Q: What is the starting design, and how does it sit on its target?

Target, a radical SAM core domain-containing protein from Gelria sp. Kuro-4, possibly a single domain: MTLSGGEPLMQPSFALELLKAARSEGLHTALETSGYGSWKHLERMARYLDLVLLDIKHMDSTEHQLLTGKGNEVVLENARRLAEVGLEVVLRLPVIPTMNDSKENLTALGAFAQSLGIKRIDILPFHQLGESKYARLGKRYRLKGKAALEKKQVLPAKQLLSNFVPEVTIGGA

Starting 72-residue minibinder: MDTIFRLELPGGMEISMTERSFERIARRLLRKYRRKIKAGGFSPEDLDNLRNVERFLDQFRRLVRQRKRRRR

Structure prediction before any mutation:
Amino acid sequence: MTLSGGEPLMQPSFALELLKAARSEGLHTALETSGYGSWKHLERMARYLDLVLLDIKHMDSTEHQLLTGKGNEVVLENARRLAEVGLEVVLRLPVIPTMNDSKENLTALGAFAQSLGIKRIDILPFHQLGESKYARLGKRYRLKGKAALEKKQVLPAKQLLSNFVPEVTIGGA
Amino acid sequence: MDTIFRLELPGGMEISMTERSFERIARRLLRKYRRKIKAGGFSPEDLDNLRNVERFLDQFRRLVRQRKRRRR
């Protein structure tokens, strides 16, 4: 079972009930999240999770605020705490061309993942994010005119990030 | 059934799992809340969760009906 869509941390009580039920039925459980939420809720959920897929839009907090309306401090701290409790964490980079794909940001993301012992980073090209994940961005007409990225256009990012973690995917496969 | 279904709930959360898993989870949650109602310790949060379980089940039943129509 995977919880995703908007933000499961905005419905923490129901998210926890779903995770408990899925675990009791012997299902593999995953959470896709921005990581912006209370550690109290994440800590309770972590007992019933096998995997967290964590979106980090930018390693610079000011740039993260420009992209999302929020700094990244809570997100990065929650990533550290999830790794500390021994939960499998995969970092995801939803690529927004020219906004978060600089070598500086990619290097910082890779170093952060490596420092936490994270084994995998998923690169999500703009057209590969699927309808639900880009619904927030795709509803804005300013993003509607951007060309979809092909897998070959993100290969340099994959090569760079592969210096830091043993597995880097394109499209989360 | 090994087909993965995706459900979007009111509030924007999305749930992905197999059809069989949806049935098992829905039945488990309904049993839990029926017991809480009988016990008389039902909170406002439990009421919201019950509404979400009912919506979850309704959306699941719609997806199963749509899949059966495609098989005809």

A: The binder's second strand pairs with the target's opening strand, with binder G12, E14 and S16 making backbone hydrogen bonds to target G6, S4 and T2. The binder's first helix lies along the target helix carrying E17, A21 and E25, and its second meets target S13 and F14. All structures and outcomes here are computed predictions, untested by experiment.

Q: With that design as the incumbent, what does M13Q/S16Y/N52I do to complex formation?

A: It is predicted to be strongly disfavoured, with no reliable pose. Binder M13 originally nestles among target L3, P8, Q11, F14 and A15. A polar glutamine may suit that largely nonpolar pocket poorly, though the edits cannot be separated.

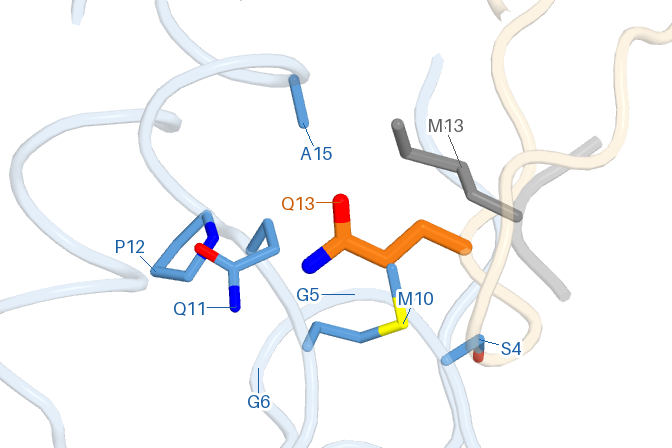
M13Q near target G6, Q11 and A15, with the old side chain gray, the new one orange and target residues blue. Throughout, dashed lines are the polar contacts of just the one model drawn; the text goes by what most predictions agree on, which may be fewer bonds.

Q: Does M17E/S21K/F56P outperform the incumbent?

A: No, it is predicted to do far worse, and its placement is uncertain. Charges replace binder M17 and S21, which rest against the nonpolar target M1 and L27. Proline could also disrupt the binder's second helix.

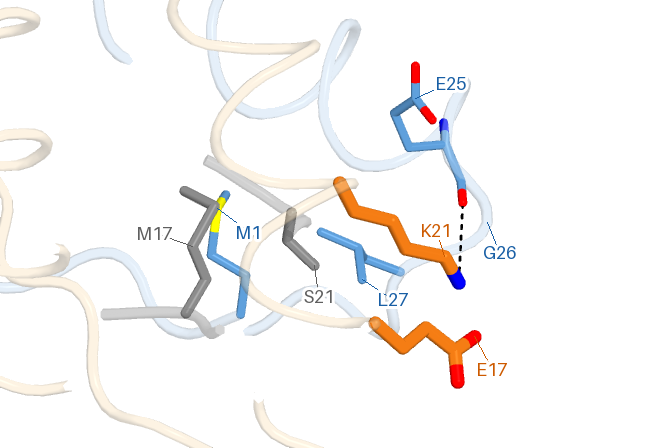
S21K and M17E near target M1, E25 and L27.

Q: Does S21G/L29E/E45R strengthen the binder's hold?

A: No, predicted binding is much weaker. Binder L29 lies against target E17 and A21, and glutamate there puts like charges together, a plausible cause. Binder G21 also nearly loses target L27, while R45 preserves the hydrogen bond to target S13.

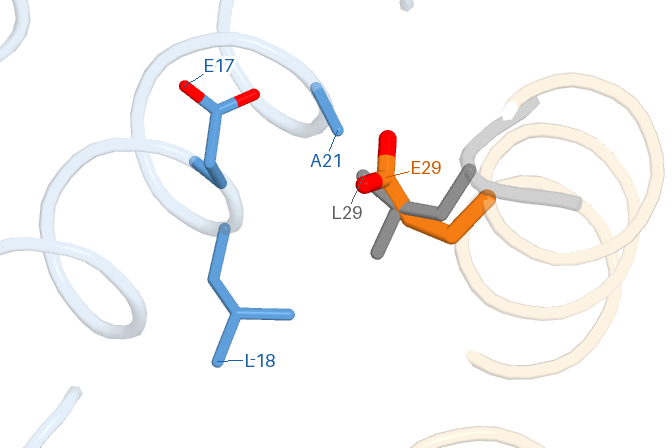
L29E beside target E17, L18 and A21.

Q: Would M13L/R24A/N52A be expected to raise or lower binding?

A: It is predicted to lower it. Binder L13 keeps target L3 and P8 but loses Q11, F14 and A15. Binder A24 gives up the salt bridge to target E25, while A52 still touches target F14. No single loss can be blamed.

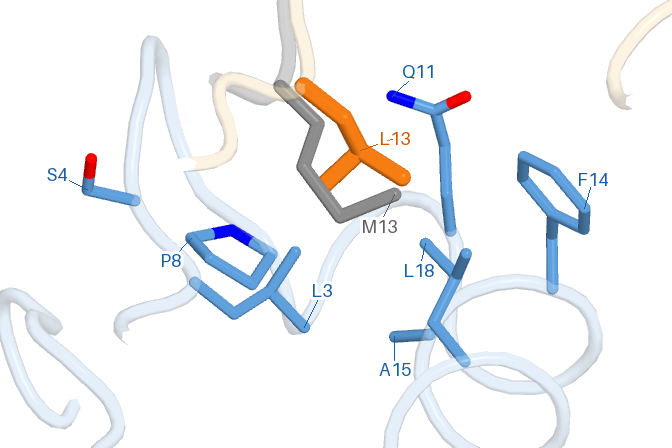
M13L among target L3, P8, Q11 and F14.

Q: Does I15R/E45N/N49G leave binding unchanged?

A: No, predicted binding falls sharply, and no dependable pose emerges. Binder I15 sits among target M1, L3 and L18, a greasy patch probably hostile to arginine. The other edits replace the side chains that hydrogen-bond to target S13.

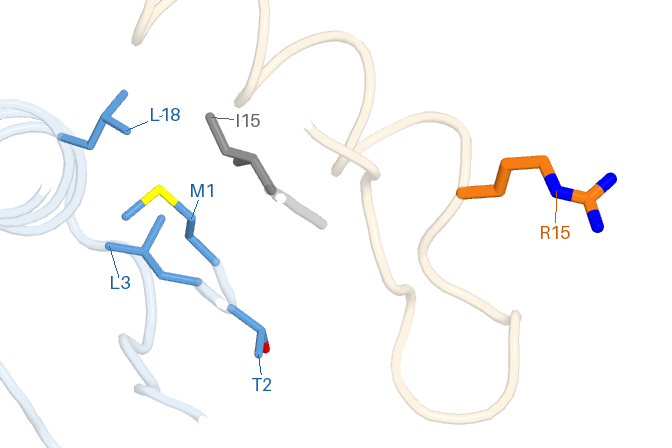
I15R, overlaid on the earlier pose, near target M1, L3 and L18.

Q: How does P10K/L29V/Y33Q affect complex formation?

A: It is predicted to be essentially unaffected. Binder K10 retains proline's hydrogen bond to target Q11, which uses the backbone. Binder V29 stays nonpolar and trades target A21 for L18, and binder position 33 only grazes target E17 either way.

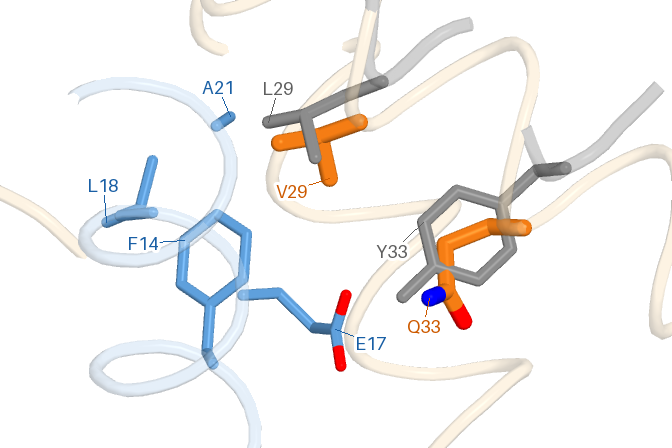
L29V and Y33Q near target E17, L18 and A21.

Q: Is it fair to say M13Y/K32R/N52Q beats the incumbent?

A: No, it is predicted to fall far short. Binder Y13 reaches target G5 and G6 and bonds to the Q11 backbone, but leaves F14, and binder P10 and E14 lose hydrogen bonds. The ring may be too bulky for the pocket. Binder R32 keeps the salt bridge to target E17, and Q52 stays on target F14.

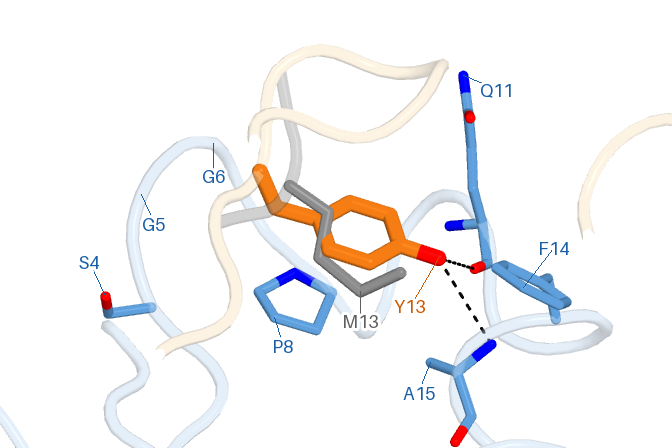
M13Y among target G5, G6, P8 and Q11.

Q: Does S16Y/K32Y/N52M tighten the hold?

A: No, predicted binding stays roughly where it is. Binder Y16 pairs with target T2 through its backbone, as serine does, which probably explains the tolerance. Binder Y32 replaces the salt bridge to target E17 with packing, and M52 still meets target F14.

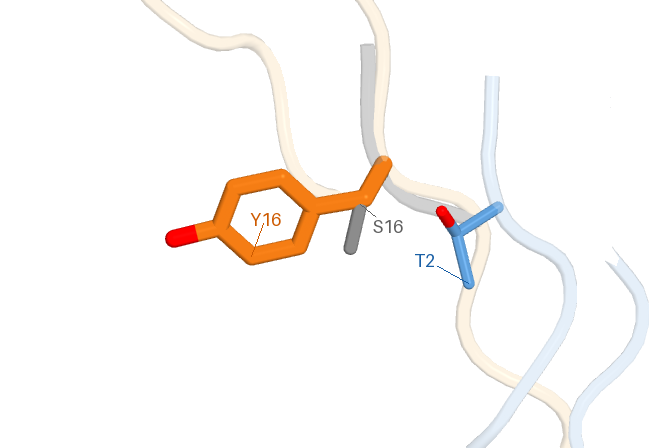
S16Y beside target T2.

Q: Which way would M13A/S16D/K32R move binding?

A: Far down, by prediction, with no trustworthy pose. Alanine would leave much of binder M13's pocket empty, and aspartate, a poor strand former, could unsettle the pairing with target T2. Both are inferences, and K32R comes along too.

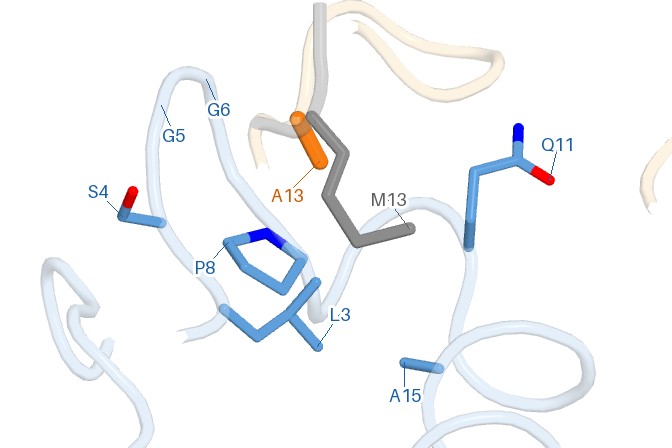
M13A near target L3, P8, Q11 and A15.

Q: Is binding the same with M13L/S21D/N52A?

A: No, it is predicted to drop. Binder L13 keeps most of methionine's partners, D21 sets a charge against target L27, and binder I15 loses target L3. Binder A52 remains on target F14. Both mutants combining M13L and N52A do worse, but neither edit appears alone.

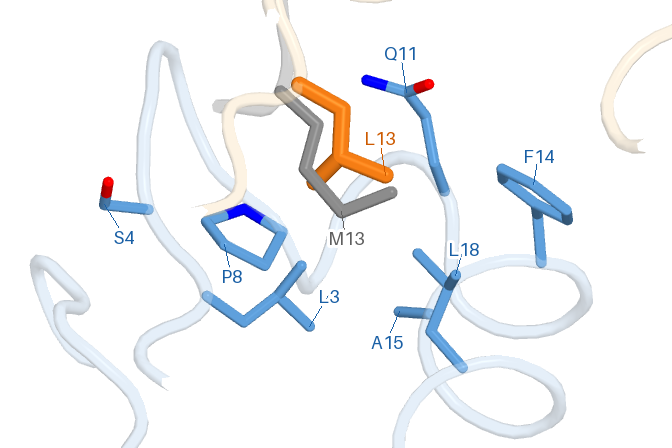
M13L with target L3, P8, Q11 and F14.

Q: What is the outlook for complex formation with M13L/E14V/I25V?

A: It is predicted to be favoured, and this mutant becomes the incumbent. Binder V14 keeps the backbone bond to target S4 and exchanges glutamate's additional hydrogen bond for packing on S4 and G5. Valine favours strands, which may help. Binder L13 touches just target P8 and F14, and V25 keeps target A21 and A22 but loses L27. The credit belongs to the combination.

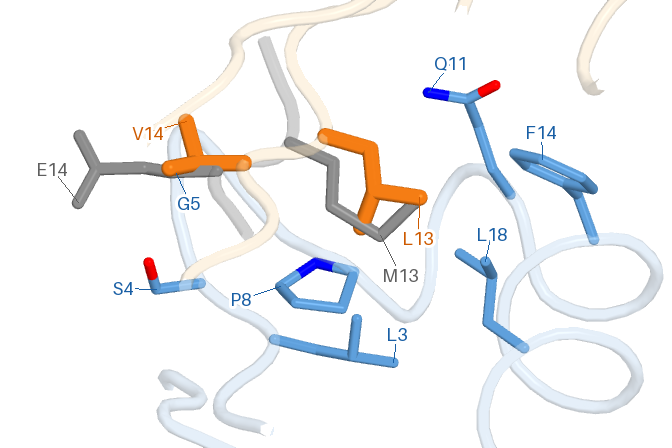
M13L and E14V near target S4, G5, P8 and F14.

Q: Does L9R/M17F/R28M outdo this new incumbent?

A: No, it is predicted to do much worse. Binder R9 abandons target F14 for a hydrogen bond to Q11, and F17 scarcely reaches target M1. Binder M28 loses target S24 and the salt bridge to E25. Poorer nonpolar cover of target F14 and M1 is one possible explanation.

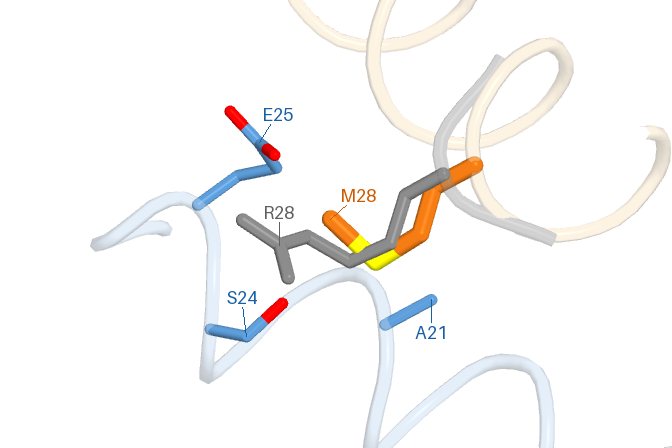
R28M beside target A21, S24 and E25.

Q: Does G12V/M17Q/V25A strengthen the grip?

A: No, predicted binding is far weaker, and the pose shifts. Binder V12 loses glycine's backbone bond to target G6, and L13 leaves its pocket, displacing V14 as the partner of target S4. This suggests the strand slips when position 12 gains a side chain. Binder Q17 also loses target M1, while A25 keeps target A21 and A22.

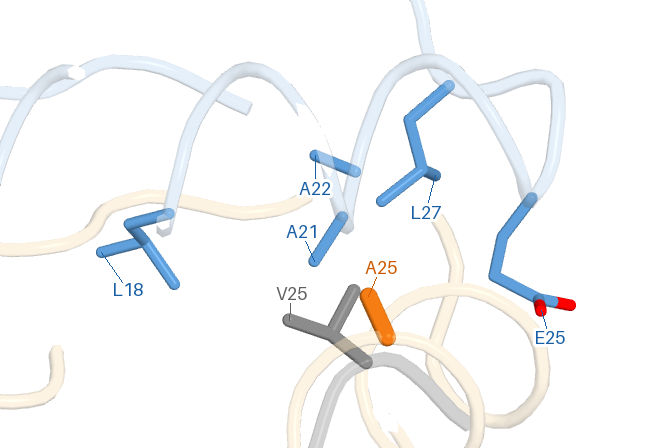
V25A near target A21, A22 and E25.

Q: Would V14T/S16I/R24A be expected to raise or lower binding?

A: Neither, most likely. Binder T14 and I16 are branched, strand-friendly residues that preserve the backbone bonds to target S4 and T2. Binder A24 loses the salt bridge to target E25, so that bridge looks dispensable here.

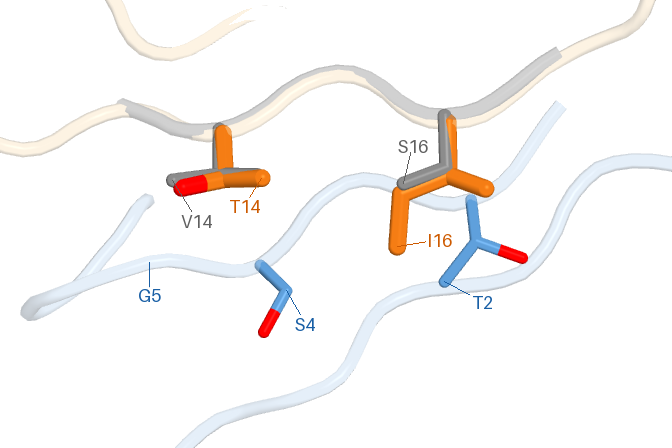
V14T and S16I along target T2, S4 and G5.

Q: Does G11S/L47A/V64I leave binding as it is?

A: No, predicted binding rises, making this the incumbent. Binder S11, in the loop between the strands, rests on target Q11, which glycine only brushes. Binder positions 47 and 64 make no lasting target contact before or after, but F56 gains target L18. The second helix may settle differently, so serine cannot take sole credit.

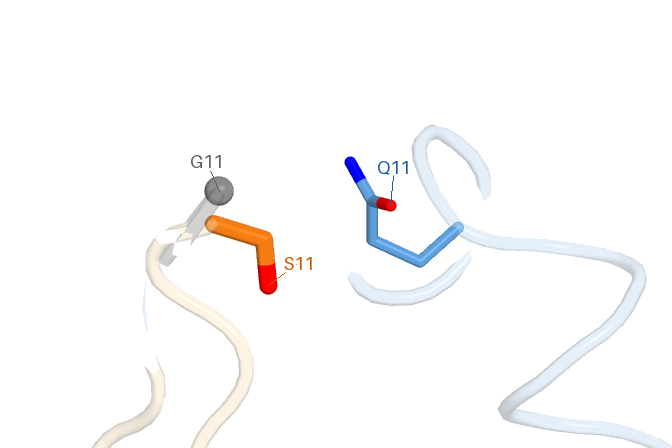
G11S beside target Q11.

Q: How does complex formation fare with R28W/V53T/L57K?

A: It is predicted to be favoured, so these edits carry forward too. Binder W28 forfeits the salt bridge to target E25 but spreads across K20, A21, S24 and E25. A broad ring plausibly suits the shallow surface around that alanine. Binder T53 largely withdraws from target F14, K57 stays off the interface, and Y33 regains a hydrogen bond to target E17. Tryptophan's share is not isolated.

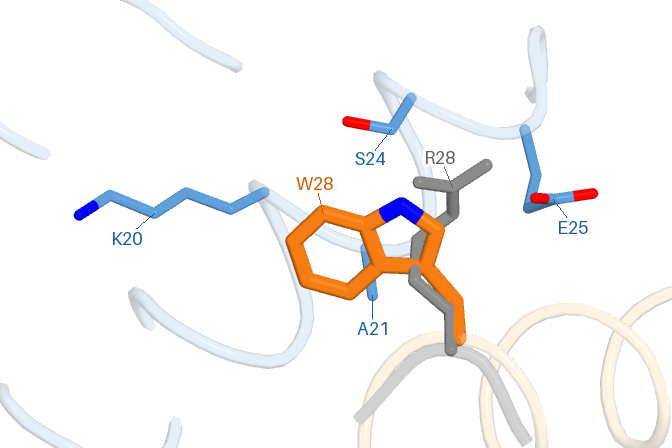
R28W against target K20, A21, S24 and E25.

Q: Does V14Y/R24F/N52R outperform the incumbent?

A: No, it is predicted to be far worse. Binder Y14 keeps valine's contacts, while F24 loses arginine's salt bridge and hydrogen bond to target E25. Binder R52 brings a charge against target F14, and L13 loses that ring. Since an earlier mutant tolerates R24A, disturbance around target F14 is a reasonable suspect, though the contacts do not settle it.

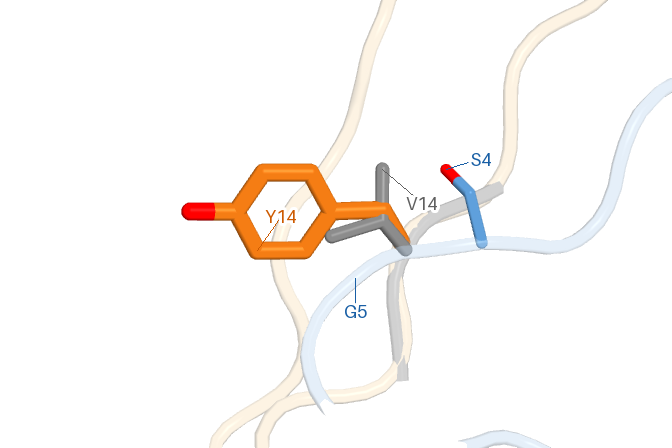
V14Y beside target S4 and G5.

Q: Which design comes out best overall?

A: The one combining M13L/E14V/I25V, G11S/L47A/V64I and R28W/V53T/L57K. It is predicted to bind far better than the start, with a confidently modelled interface.

Its sequence: MDTIFRLELPSGLVISMTERSFERVARWLLRKYRRKIKAGGFSPEDADNLRNTERFKDQFRRLIRQRKRRRR

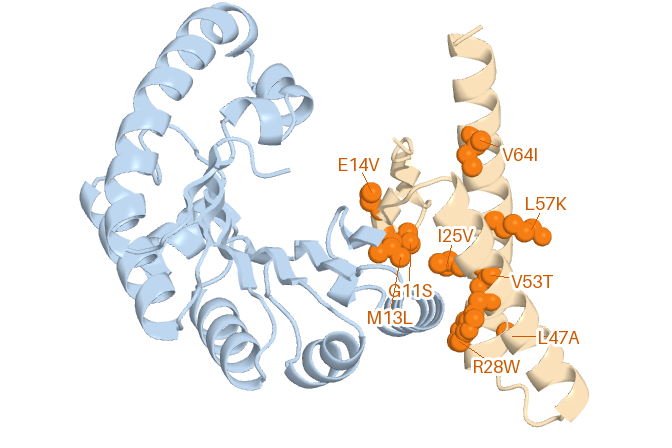
The whole final complex, with the target pale blue, the binder pale orange and side chains that differ from the start as orange spheres.

Q: What does this target want from a binder?

A: The predictions favour a strand paired with target T2, S4 and G6, with glycine at binder position 12, a small branched residue at 14 and considerable freedom at 16. They favour flexible or aliphatic nonpolar side chains at binder 9, 13, 15 and 17, covering target F14, P8, L3, L18 and M1, and serine fits at 11.

Against the target helix, they favour modest nonpolar residues at binder 25 and 29 and tryptophan at 28. The best design also keeps binder E45 and N49 bonded to target S13, and N52 and F56 on target F14. The salt bridges from binder 24, 28 and 32 each appear replaceable.

Because edits come in groups, the warnings are tentative. The predictions argue against charges on the nonpolar patches, an acid facing target E17, tiny, polar or aromatic residues at binder 13, and anything likely to shift the strand pairing or break a helix.